# Reshaping an antibody interface with an Lrp/AsnC family transcriptional regulator

The target, an Lrp/AsnC family transcriptional regulator from Pseudomonadota: MKQAGILRIVAVVDPTEVRYKADAMIGIKVAPGYSVEQVSKRLGESPDVVYILWVTGRYDLLIEIVTNDMQKFHQFLEKEIHSQPDIAASETMSVLKNFKNQFLLKYDWN

The starting antibody Fv: VH: QVQLQQSGPGLVKPSGTLSLTCAVSGASIGSRDFWSWVRQSPGRGLEWIGGIVLAINTNYSPSLKSRVTMSVDQPKNQFSLHLTSVTAADTAVYYCARHWGRNVYWGQGTLVTVSS VL: DIQLTQSPSSLSVSVGDRVTITCRASQAIDYSLAWYQQKPGKAPKLLLYAADWLQSGVPSRFSGSGSGTDFTLTISSLQPEDFATYYCQHYDEKFFFGGGTKVEIK

The two are predicted to dock like this:
């Protein structure tokens, strides 16, 4: 079955436009003795983590956490970031505004 | 305060088995914690022997993997090193270590001599 | 598996000197390199990790640089307490140490 591409329809919502209470990017340096895959698997178990990227540069992972509960956000930081043996360092960057979201895969259409 | 106390014989006969234990206080040995053994001899400097991330994986130095095993006794809060078929080249000071984030907590060191 | 080659193997220096120690990896390891200091009879002490991130409590005269295969530890002005042996270490799921560099008084 041949088609010009694969269509996926996804609703994309700006977290700051729907009154989420916390939207933050967290840069993560993985601790010695652990792999990016192990840390990614653990962090991916949280439903409030919306994506996890393995990156080049000063950090190993970039994640975004979005929640409508500031207490839940602070508990995530304490429990999943600051109190964990597999994290050497982290930097939390609160999102002030989201200017663009693009989640759809682009295909070459002739 | 995390403290690591090593124990085990300081003298081992050639072809025998070197066995050391590291008892941990001030922290429990939990899942995903990283524990390791390192040794140092006058001729070779620091040499990593192996490490355990409990419930995840165990890794050994490639040069020692055929002779080394490490184990964790969670009820006793201890982890151990066993090195078989020892020779004089295995004479060294042995250290256990706990890795937590960027922190490294060391045992006091145990000199093990391989001699008749 | 990773081989780390440190140079020089020893240095004879004076207090106040700038000290530079190099570490070369047999293949690219990005930033996954640590530096340790060890004094006789003592366990090693972590100085830097991730090539140039200073460990808590380590004086700012210590600095690191490099990425990929070539790394440097620098002591900007050597102090009496800095006479020690220094080791580079690559870390991932396995650890590999360099051969060490002994820094001793001239």
């Amino acid at each position: 079955m041949k088609q010009a591409g694969i269509l996926r329809i996804v609703a994309v919502v700006d977290p700051t436009e729907v009154r989420y209470k916390a939207d933050a990017m967290i840069g993560i340096k993985v601790a010695p003795g652990y792999s990016v895959e192990q840390v990614s698997k653990r962090l991916g178990e949280s439903p409030d983590v919306v994506y996890i990227l393995w990156v080049t540069g000063r950090y190993d992972l970039l994640i975004e956490i979005v929640t409508n509960d500031m207490q839940k956000f602070h508990q995530f930081l304490e429990k999943e970031i600051h109190s964990q043996p597999d994290i050497a360092a982290s930097e939390t960057m609160s999102v002030l505004k989201n200017f663009k979201n693009q989640f759809l895969l682009k295909y070459d259409w002739n | 305060q995390v403290q690591l106390q090593q124990s085990g014989p300081g003298l081992v006969k050639p072809s025998g088995t070197l066995s050391l234990t590291c008892a941990v206080s001030g922290a429990s040995i939990g899942s995903r914690d990283f524990w390791s053994w390192v040794r140092q001899s006058p001729g070779r400097g620091l040499e990593w022997i192996g490490g355990i991330v409990l419930a995840i994986n165990t890794n050994y130095s490639p040069s020692l993997k055929s002779r080394v095993t490490m184990s964790v006794d969670q009820p006793k809060n201890q982890f151990s090193l066993h090195l078989t078929s020892v020779t004089a080249a295995d004479t060294a000071v042995y250290y256990c270590a706990r890795h937590w984030g960027r922190n490294v907590y060391w045992g006091q060191g145990t000199l093990v001599t391989v001699s008749s | 598996d990773i081989q780390l080659t440190q140079s020089p193997s020893s240095l004879s220096v004076s207090v106040g000197d700038r000290v530079t120690i190099t570490c070369r990896a047999s293949q690219a390891i990005d930033y996954s390199l640590a530096w340790y200091q060890q004094k006789p009879g003592k366990a090693p002490k972590l100085l830097l990790y991730a090539a140039d991130w200073l460990q808590s409590g380590v004086p700012s005269r210590f600095s690191g640089s490099g990425s990929g295969t070539d790394f440097t530890l620098t002591i900007s002005s050597l102090q009496p307490e800095d006479f020690a042996t220094y080791y580079c270490q690559h870390y991932d799921e396995k650890f590999f140490f360099g051969g060490g560099t002994k820094v001793e008084i001239k």

The site centred on two target loops, A31 to S35 and Q84 to I87. Helix residues Q38, R42 and S83 adjoined them, as did strand residues K29, A88 and A89 and a loop carrying G57 and R58. Together they offered nonpolar rings, exposed backbone and several charged side chains.

Antibody residues are marked HC (heavy chain) or LC (light chain), and unmarked residues belong to the target. Numbering is sequential along each chain. All complexes here were computed, so the binding outcomes are predictions rather than measurements. Each mutant was built on and compared with the reference, meaning the best design up to that point.

## The light chain contacts and the neighbouring CDR-H3

LC Y49T replaced a framework tyrosine that rested against target A88. The change was predicted to weaken binding. The mutant could not be placed reliably on the target, leaving its contacts unknown, but threonine may have been too short to cover the surface that the ring had reached.

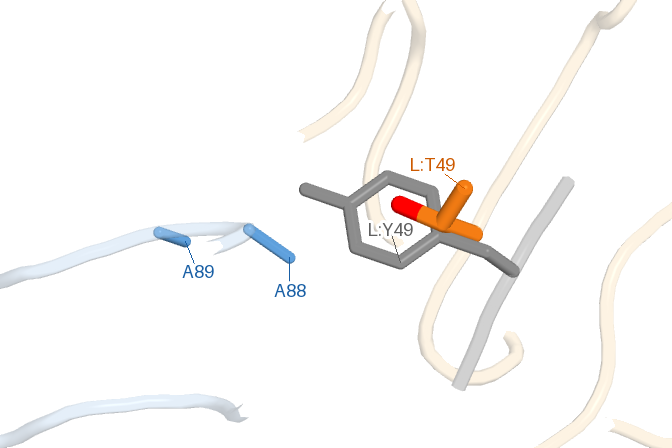
LC Y49T beside target A88 and A89, with the old side chain in gray, the new one in orange and target residues in blue. In every panel, a dashed line is a polar contact in that particular model; the text goes by what most predictions agree on, which may be fewer bonds.

The next mutant combined HC G101K with LC Y49K/D52R/F95I. HC G101 had a backbone-to-backbone hydrogen bond with target P85, LC Y49 touched A88, LC D52 formed a salt bridge with R58, and LC F95 covered P32 and G33. The modelled interaction got weaker, and no dependable pose emerged. Putting an arginine opposite R58 plausibly exchanged attraction for repulsion, although any of the changes could have contributed.

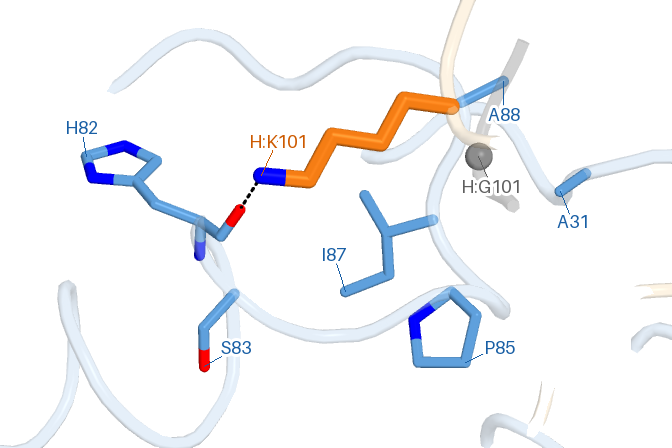
HC G101K with target H82, S83, P85 and I87.

LC Y31I altered a CDR-L1 tyrosine that only grazed target K29, G57 and R58. Predicted binding weakened. The mutant's placement was uncertain, and such light original contacts did not explain the loss.

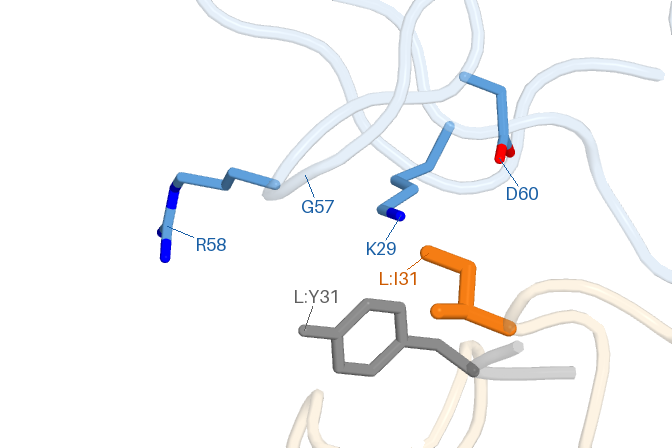
LC Y31I near target K29, G57, R58 and D60.

In CDR-L3, LC E93G removed a side chain that lay against target S35. This gave a weaker modelled interaction, with no trustworthy view of the new contacts. Glycine may have both given up that packing and loosened the loop, where the adjacent LC D92 bonded to the backbone of G33.

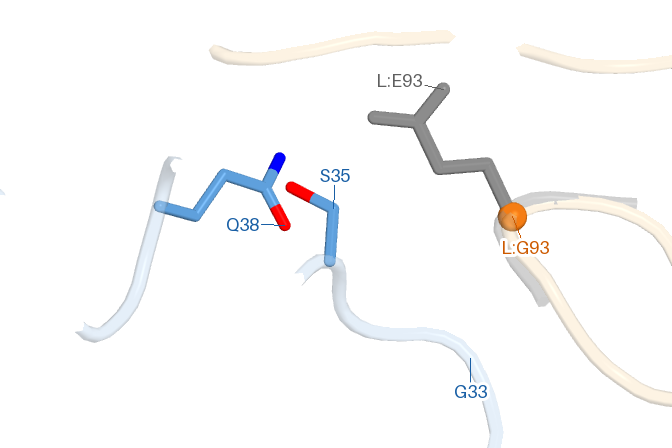
LC E93G alongside target G33, S35 and Q38.

## The heavy chain around target Y34

HC R32V replaced a CDR-H1 arginine that made a backbone hydrogen bond to target Y34 and pressed against R42, another positive residue. The change was predicted to weaken binding. Although the resulting geometry was unreliable, the outcome suggested that the arginine contributed more than the nearby like charge cost.

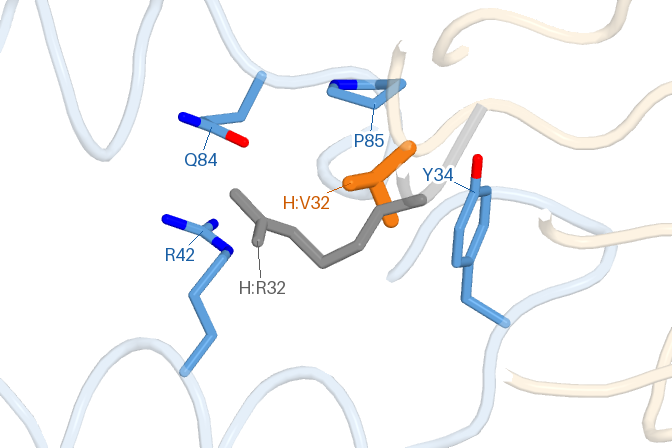
HC R32V, overlaid on the reference pose, with target Y34, R42, Q84 and P85.

HC R32K changed the same residue beside target Y34 and R42, this time keeping its charge. The modelled interaction again got weaker, and the pose stayed in doubt. Since neither valine nor lysine could stand in, arginine's reach or its flat, hydrogen-bonding guanidinium group probably mattered more than charge alone.

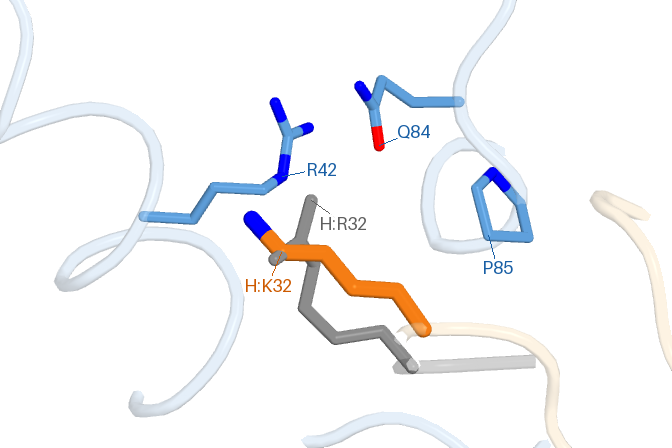
HC R32K near target R42, Q84 and P85.

HC V53N/I56V changed two CDR-H2 residues, which touched target Y34 and Q38 respectively. Together they were predicted to weaken binding, and the new contacts could not be read with confidence. A polar amide may have suited the tyrosine ring poorly, or the shorter valine may have fallen away from Q38. The pair did not separate these possibilities.

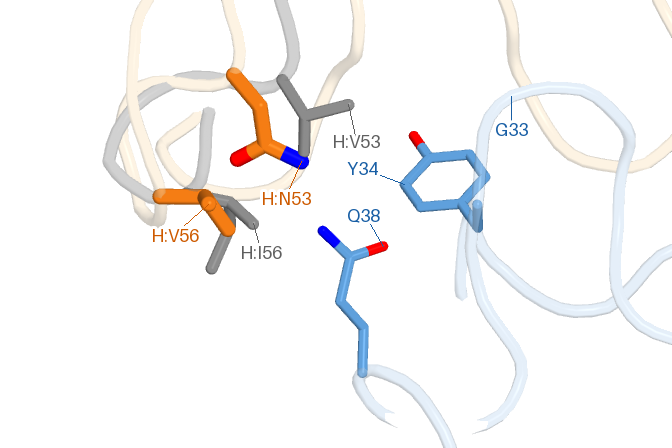
HC V53N/I56V with target G33, Y34 and Q38.

## Facing target P85 and A88

HC D33G/G101M came together with LC Y49F/F95D. In the reference, HC D33 brushed target Y34 and P85, HC G101 bonded to the P85 backbone, LC Y49 met A88, and LC F95 lay over P32 and G33. The modelled interaction became weaker, with no well-defined complex. Added bulk near P85 and a carboxylate beside P32 were both plausible causes.

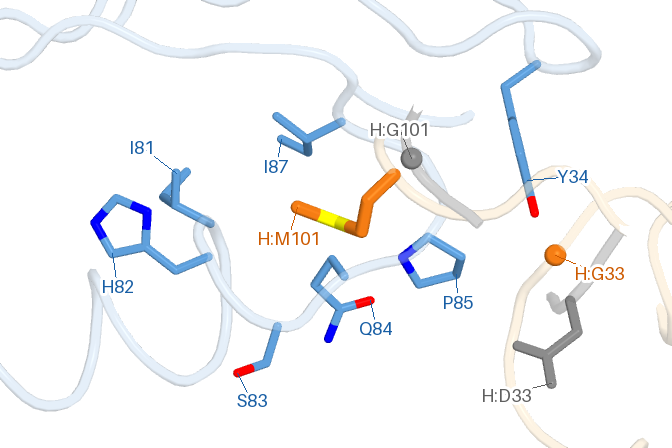
HC D33G/G101M, superimposed on the reference pose, with target Y34, H82, Q84 and P85.

HC G101Y with LC Y49N again changed the glycine bonded to target P85 and the tyrosine lying on A88. This pair was predicted to weaken binding. Its placement was also unresolved, so crowding by the new ring could not be distinguished from lost packing at A88. The starting design remained the reference.

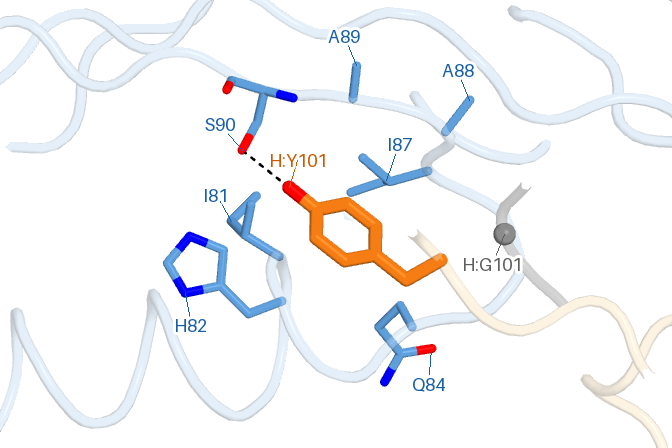
HC G101Y among target H82, Q84, I87 and A88.

## Across the loop from target P32 to Y34

HC V53I added one carbon to the valine that sat against target Y34. The change was predicted to strengthen binding, and this mutant became the reference. Isoleucine still packed against Y34, while HC R32 stopped pressing on R42. A fuller nonpolar fit to the ring may have helped, as may the reduced contact between the positive side chains.

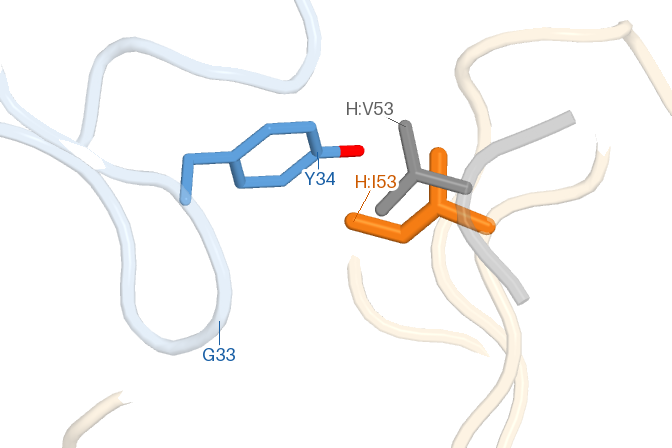
HC V53I next to target G33 and Y34.

LC Y91W enlarged the CDR-L3 aromatic residue that lay on target P32. The modelled interaction got much stronger, and the change was carried forward. Tryptophan kept the P32 contact and also reached A88. Around it, CDR-L1 engaged: LC D30 hydrogen-bonded to the backbone of G57, LC Y31 packed against R58, and LC S32 hydrogen-bonded to K29. Meanwhile LC Y49 came off A88 and LC W53 came off A89.

Proline rings pack well against aromatic faces, and tryptophan offers the broadest one. The large predicted gain probably reflected both that local fit and a reseating of the light chain, showing how one side chain can affect contacts in other loops.

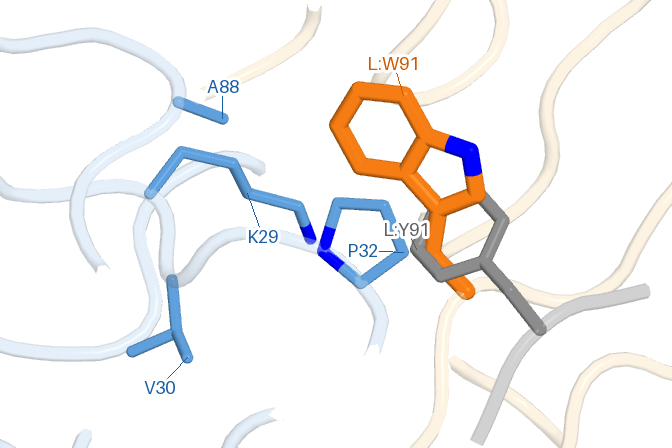
LC Y91W with target K29, V30, P32 and A88.

## Where CDR-H3 and CDR-L3 meet the target

HC G101A/R102N was combined with LC K94L/F95L. In the current reference, HC G101 bonded to the backbone of target P85, and HC R102 both touched A88 and hydrogen-bonded to its backbone. LC F95 rested on P32, whereas LC K94 had no consistent target contact. The combination was predicted to strengthen binding, and all four changes entered the reference.

HC A101 kept the backbone bond, HC N102 touched A88 without the hydrogen bond, LC L95 stayed on P32, and LC L94 still had no steady partner. New packing joined HC H99 to P32, HC W100 to S83 and LC W53 to K29, while LC Y49 lost contact with A89 and LC W91 with A88. The loops may have settled more snugly around the target's prolines, but no single change could be credited.

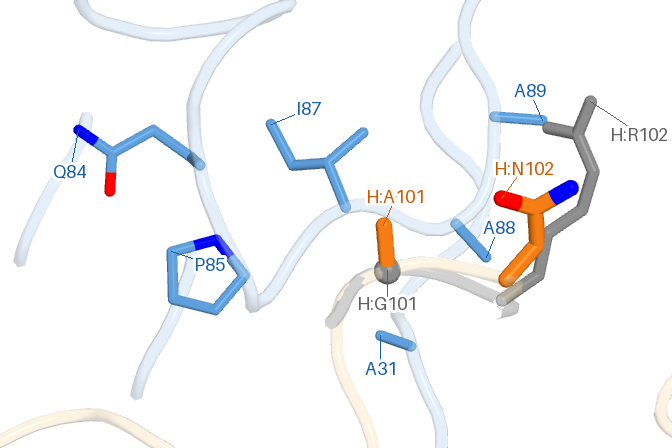
HC G101A/R102N with target Q84, P85, I87 and A88.

HC A101L then enlarged the alanine whose backbone bonded to target P85. The modelled interaction got much weaker. Leucine only skimmed the surrounding residues, and the backbone bond disappeared. HC W100 also lost its packing on S83 and Q84, and HC N102 left A88. The position apparently had room for only a small side chain if the backbones were to meet, consistent with the earlier mutants that carried lysine, methionine or tyrosine there.

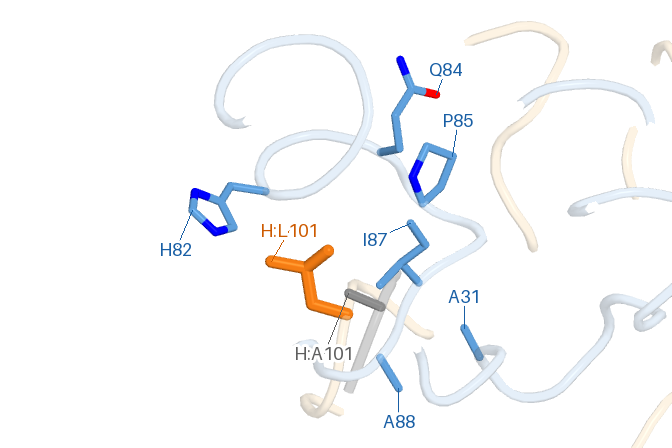
HC A101L amid target A31, H82, Q84, P85, I87 and A88.

## Aromatic residues from CDR-H1 to CDR-L2

HC F34Y added a hydroxyl to a phenylalanine that covered target P32, G33 and Y34 and made a backbone hydrogen bond to the last of these. Predicted binding was essentially unchanged, so the reference kept phenylalanine. The new tyrosine preserved the bond and the packing on target G33 and Y34, though not on P32, and HC W100 slipped off S83. The hydroxyl seemed to be tolerated without finding a useful partner.

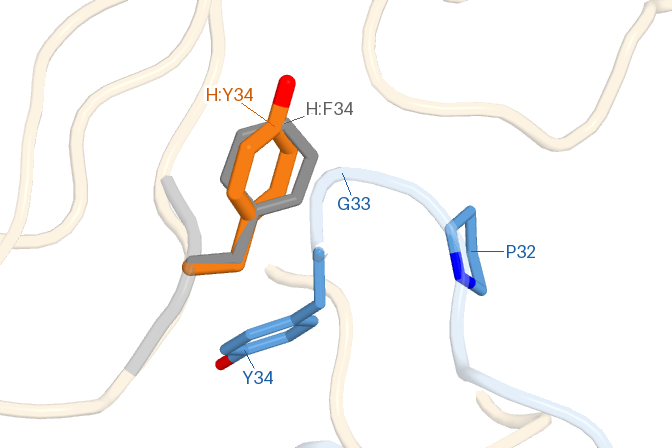
HC F34Y beside target P32, G33 and Y34.

HC W100R with LC W53T replaced two tryptophans. The first lay across target S83, Q84 and P85, and the second against K29, Y59 and A89. The modelled interaction got stronger, and both changes were kept.

HC R100 still packed on P85 and now hydrogen-bonded to the backbone of S83, while LC T53 made no lasting contact. Elsewhere, HC R32 gained packing on P85 and HC N57 bonded to the backbone of G33, but HC F34 lost its bond and packing with target Y34. Arginine can lay its carbon chain along a proline while donating a hydrogen bond to a carbonyl, which may have suited this spot. Its contribution could not be separated from that of the light chain change.

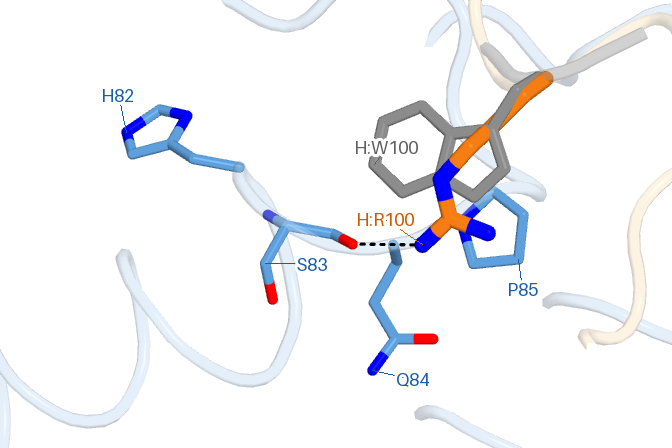
HC W100R with target H82, S83, Q84 and P85.

## Around target P32 and the light chain flank

HC H99L exchanged a histidine that touched target P32 for leucine. The modelled interaction stayed about the same, and histidine was retained. Leucine packed against the same proline, suggesting that this contact depended on filling space more than on histidine's polar atoms.

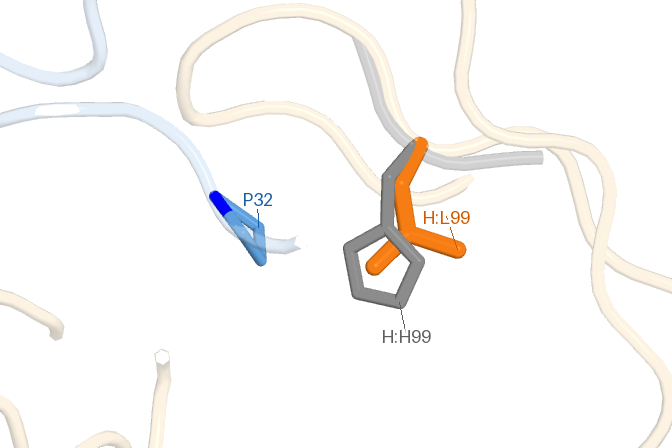
HC H99L next to target P32.

LC L95E put a carboxylate in place of the leucine resting on target P32. This was predicted to weaken binding sharply. Glutamate found no stable contact and LC E93 lost its packing on S35, although LC W91 regained A88. The likely reason was that a charged group is costly to remove from water, and a proline ring offers nothing to pair with it.

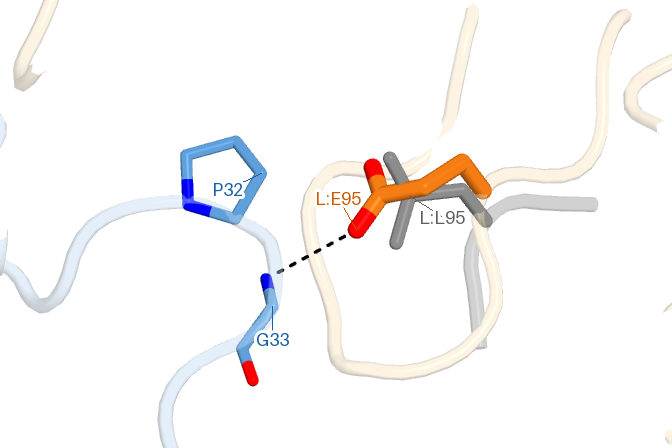
LC L95E near target P32 and G33.

HC H99Y was combined with LC Y31K/Y49F/L95P. Both HC H99 and LC L95 had touched target P32, LC Y31 had lain against G57 and R58, and LC Y49 had only brushed A88 and A89. The modelled interaction became far weaker, and the mutant had no credible pose from which to read contacts. Lysine near R58, a proline distorting CDR-L3 or crowding at P32 could each have played a part.

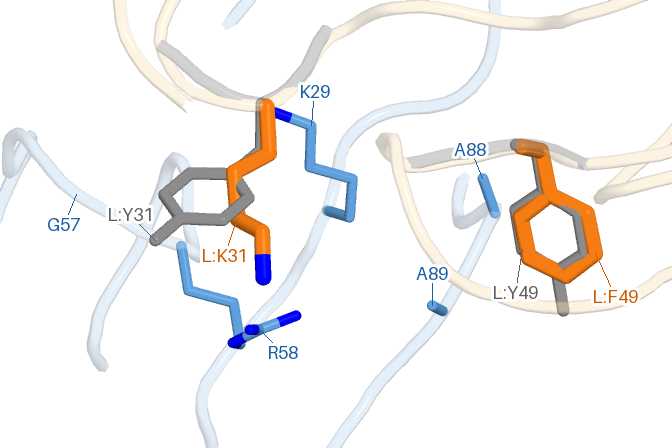
LC Y31K/Y49F, laid over the reference pose, with target K29, G57, R58, A88 and A89.

## The whole interface

The best design carried HC V53I/W100R/G101A/R102N and LC W53T/Y91W/K94L/F95L. It was predicted to bind far more strongly than the starting antibody, and its interface was modelled with confidence.

Its sequence: VH: QVQLQQSGPGLVKPSGTLSLTCAVSGASIGSRDFWSWVRQSPGRGLEWIGGIILAINTNYSPSLKSRVTMSVDQPKNQFSLHLTSVTAADTAVYYCARHRANNVYWGQGTLVTVSS VL: DIQLTQSPSSLSVSVGDRVTITCRASQAIDYSLAWYQQKPGKAPKLLLYAADTLQSGVPSRFSGSGSGTDFTLTISSLQPEDFATYYCQHWDELLFFGGGTKVEIK

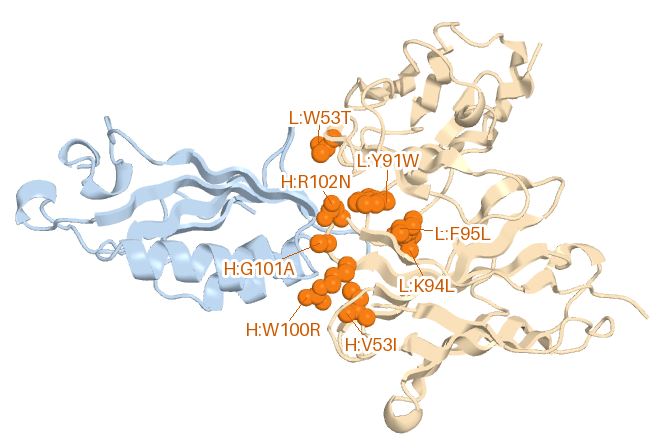
The final complex, with the target in pale blue, the antibody in pale orange and side chains that differ from the start as orange spheres.

The predictions favored a largely nonpolar enclosure for target P32. Tryptophan at LC 91 gave the clearest single gain, and it was accompanied by leucine at LC 95, an aromatic ring at HC 34 and histidine or leucine at HC 99. Along the same target loop, isoleucine was preferred at HC 53 against Y34, while HC N57 and LC D92 bonded to the backbone of G33.

At target P85, the models favored a small residue, glycine or alanine, at HC 101 so that the backbones could pair. They also favored arginine at HC 32, which in the final complex hydrogen-bonded to Q84 and formed a salt bridge with D86 despite remaining near R42. Arginine at HC 100 reached the S83 backbone, though it was only assessed together with LC T53. On the light chain flank, the best design had tyrosine at LC 31 and aspartate at LC 52 against R58, with serine at LC 32 bonded to K29.

The predictions argued against bulk at HC 101, a negative charge at LC 95, and trimming LC Y31, LC Y49 or LC E93 to the smaller residues tried. More tentatively, since the evidence came from combined changes, they also disfavored positive charges facing target R58.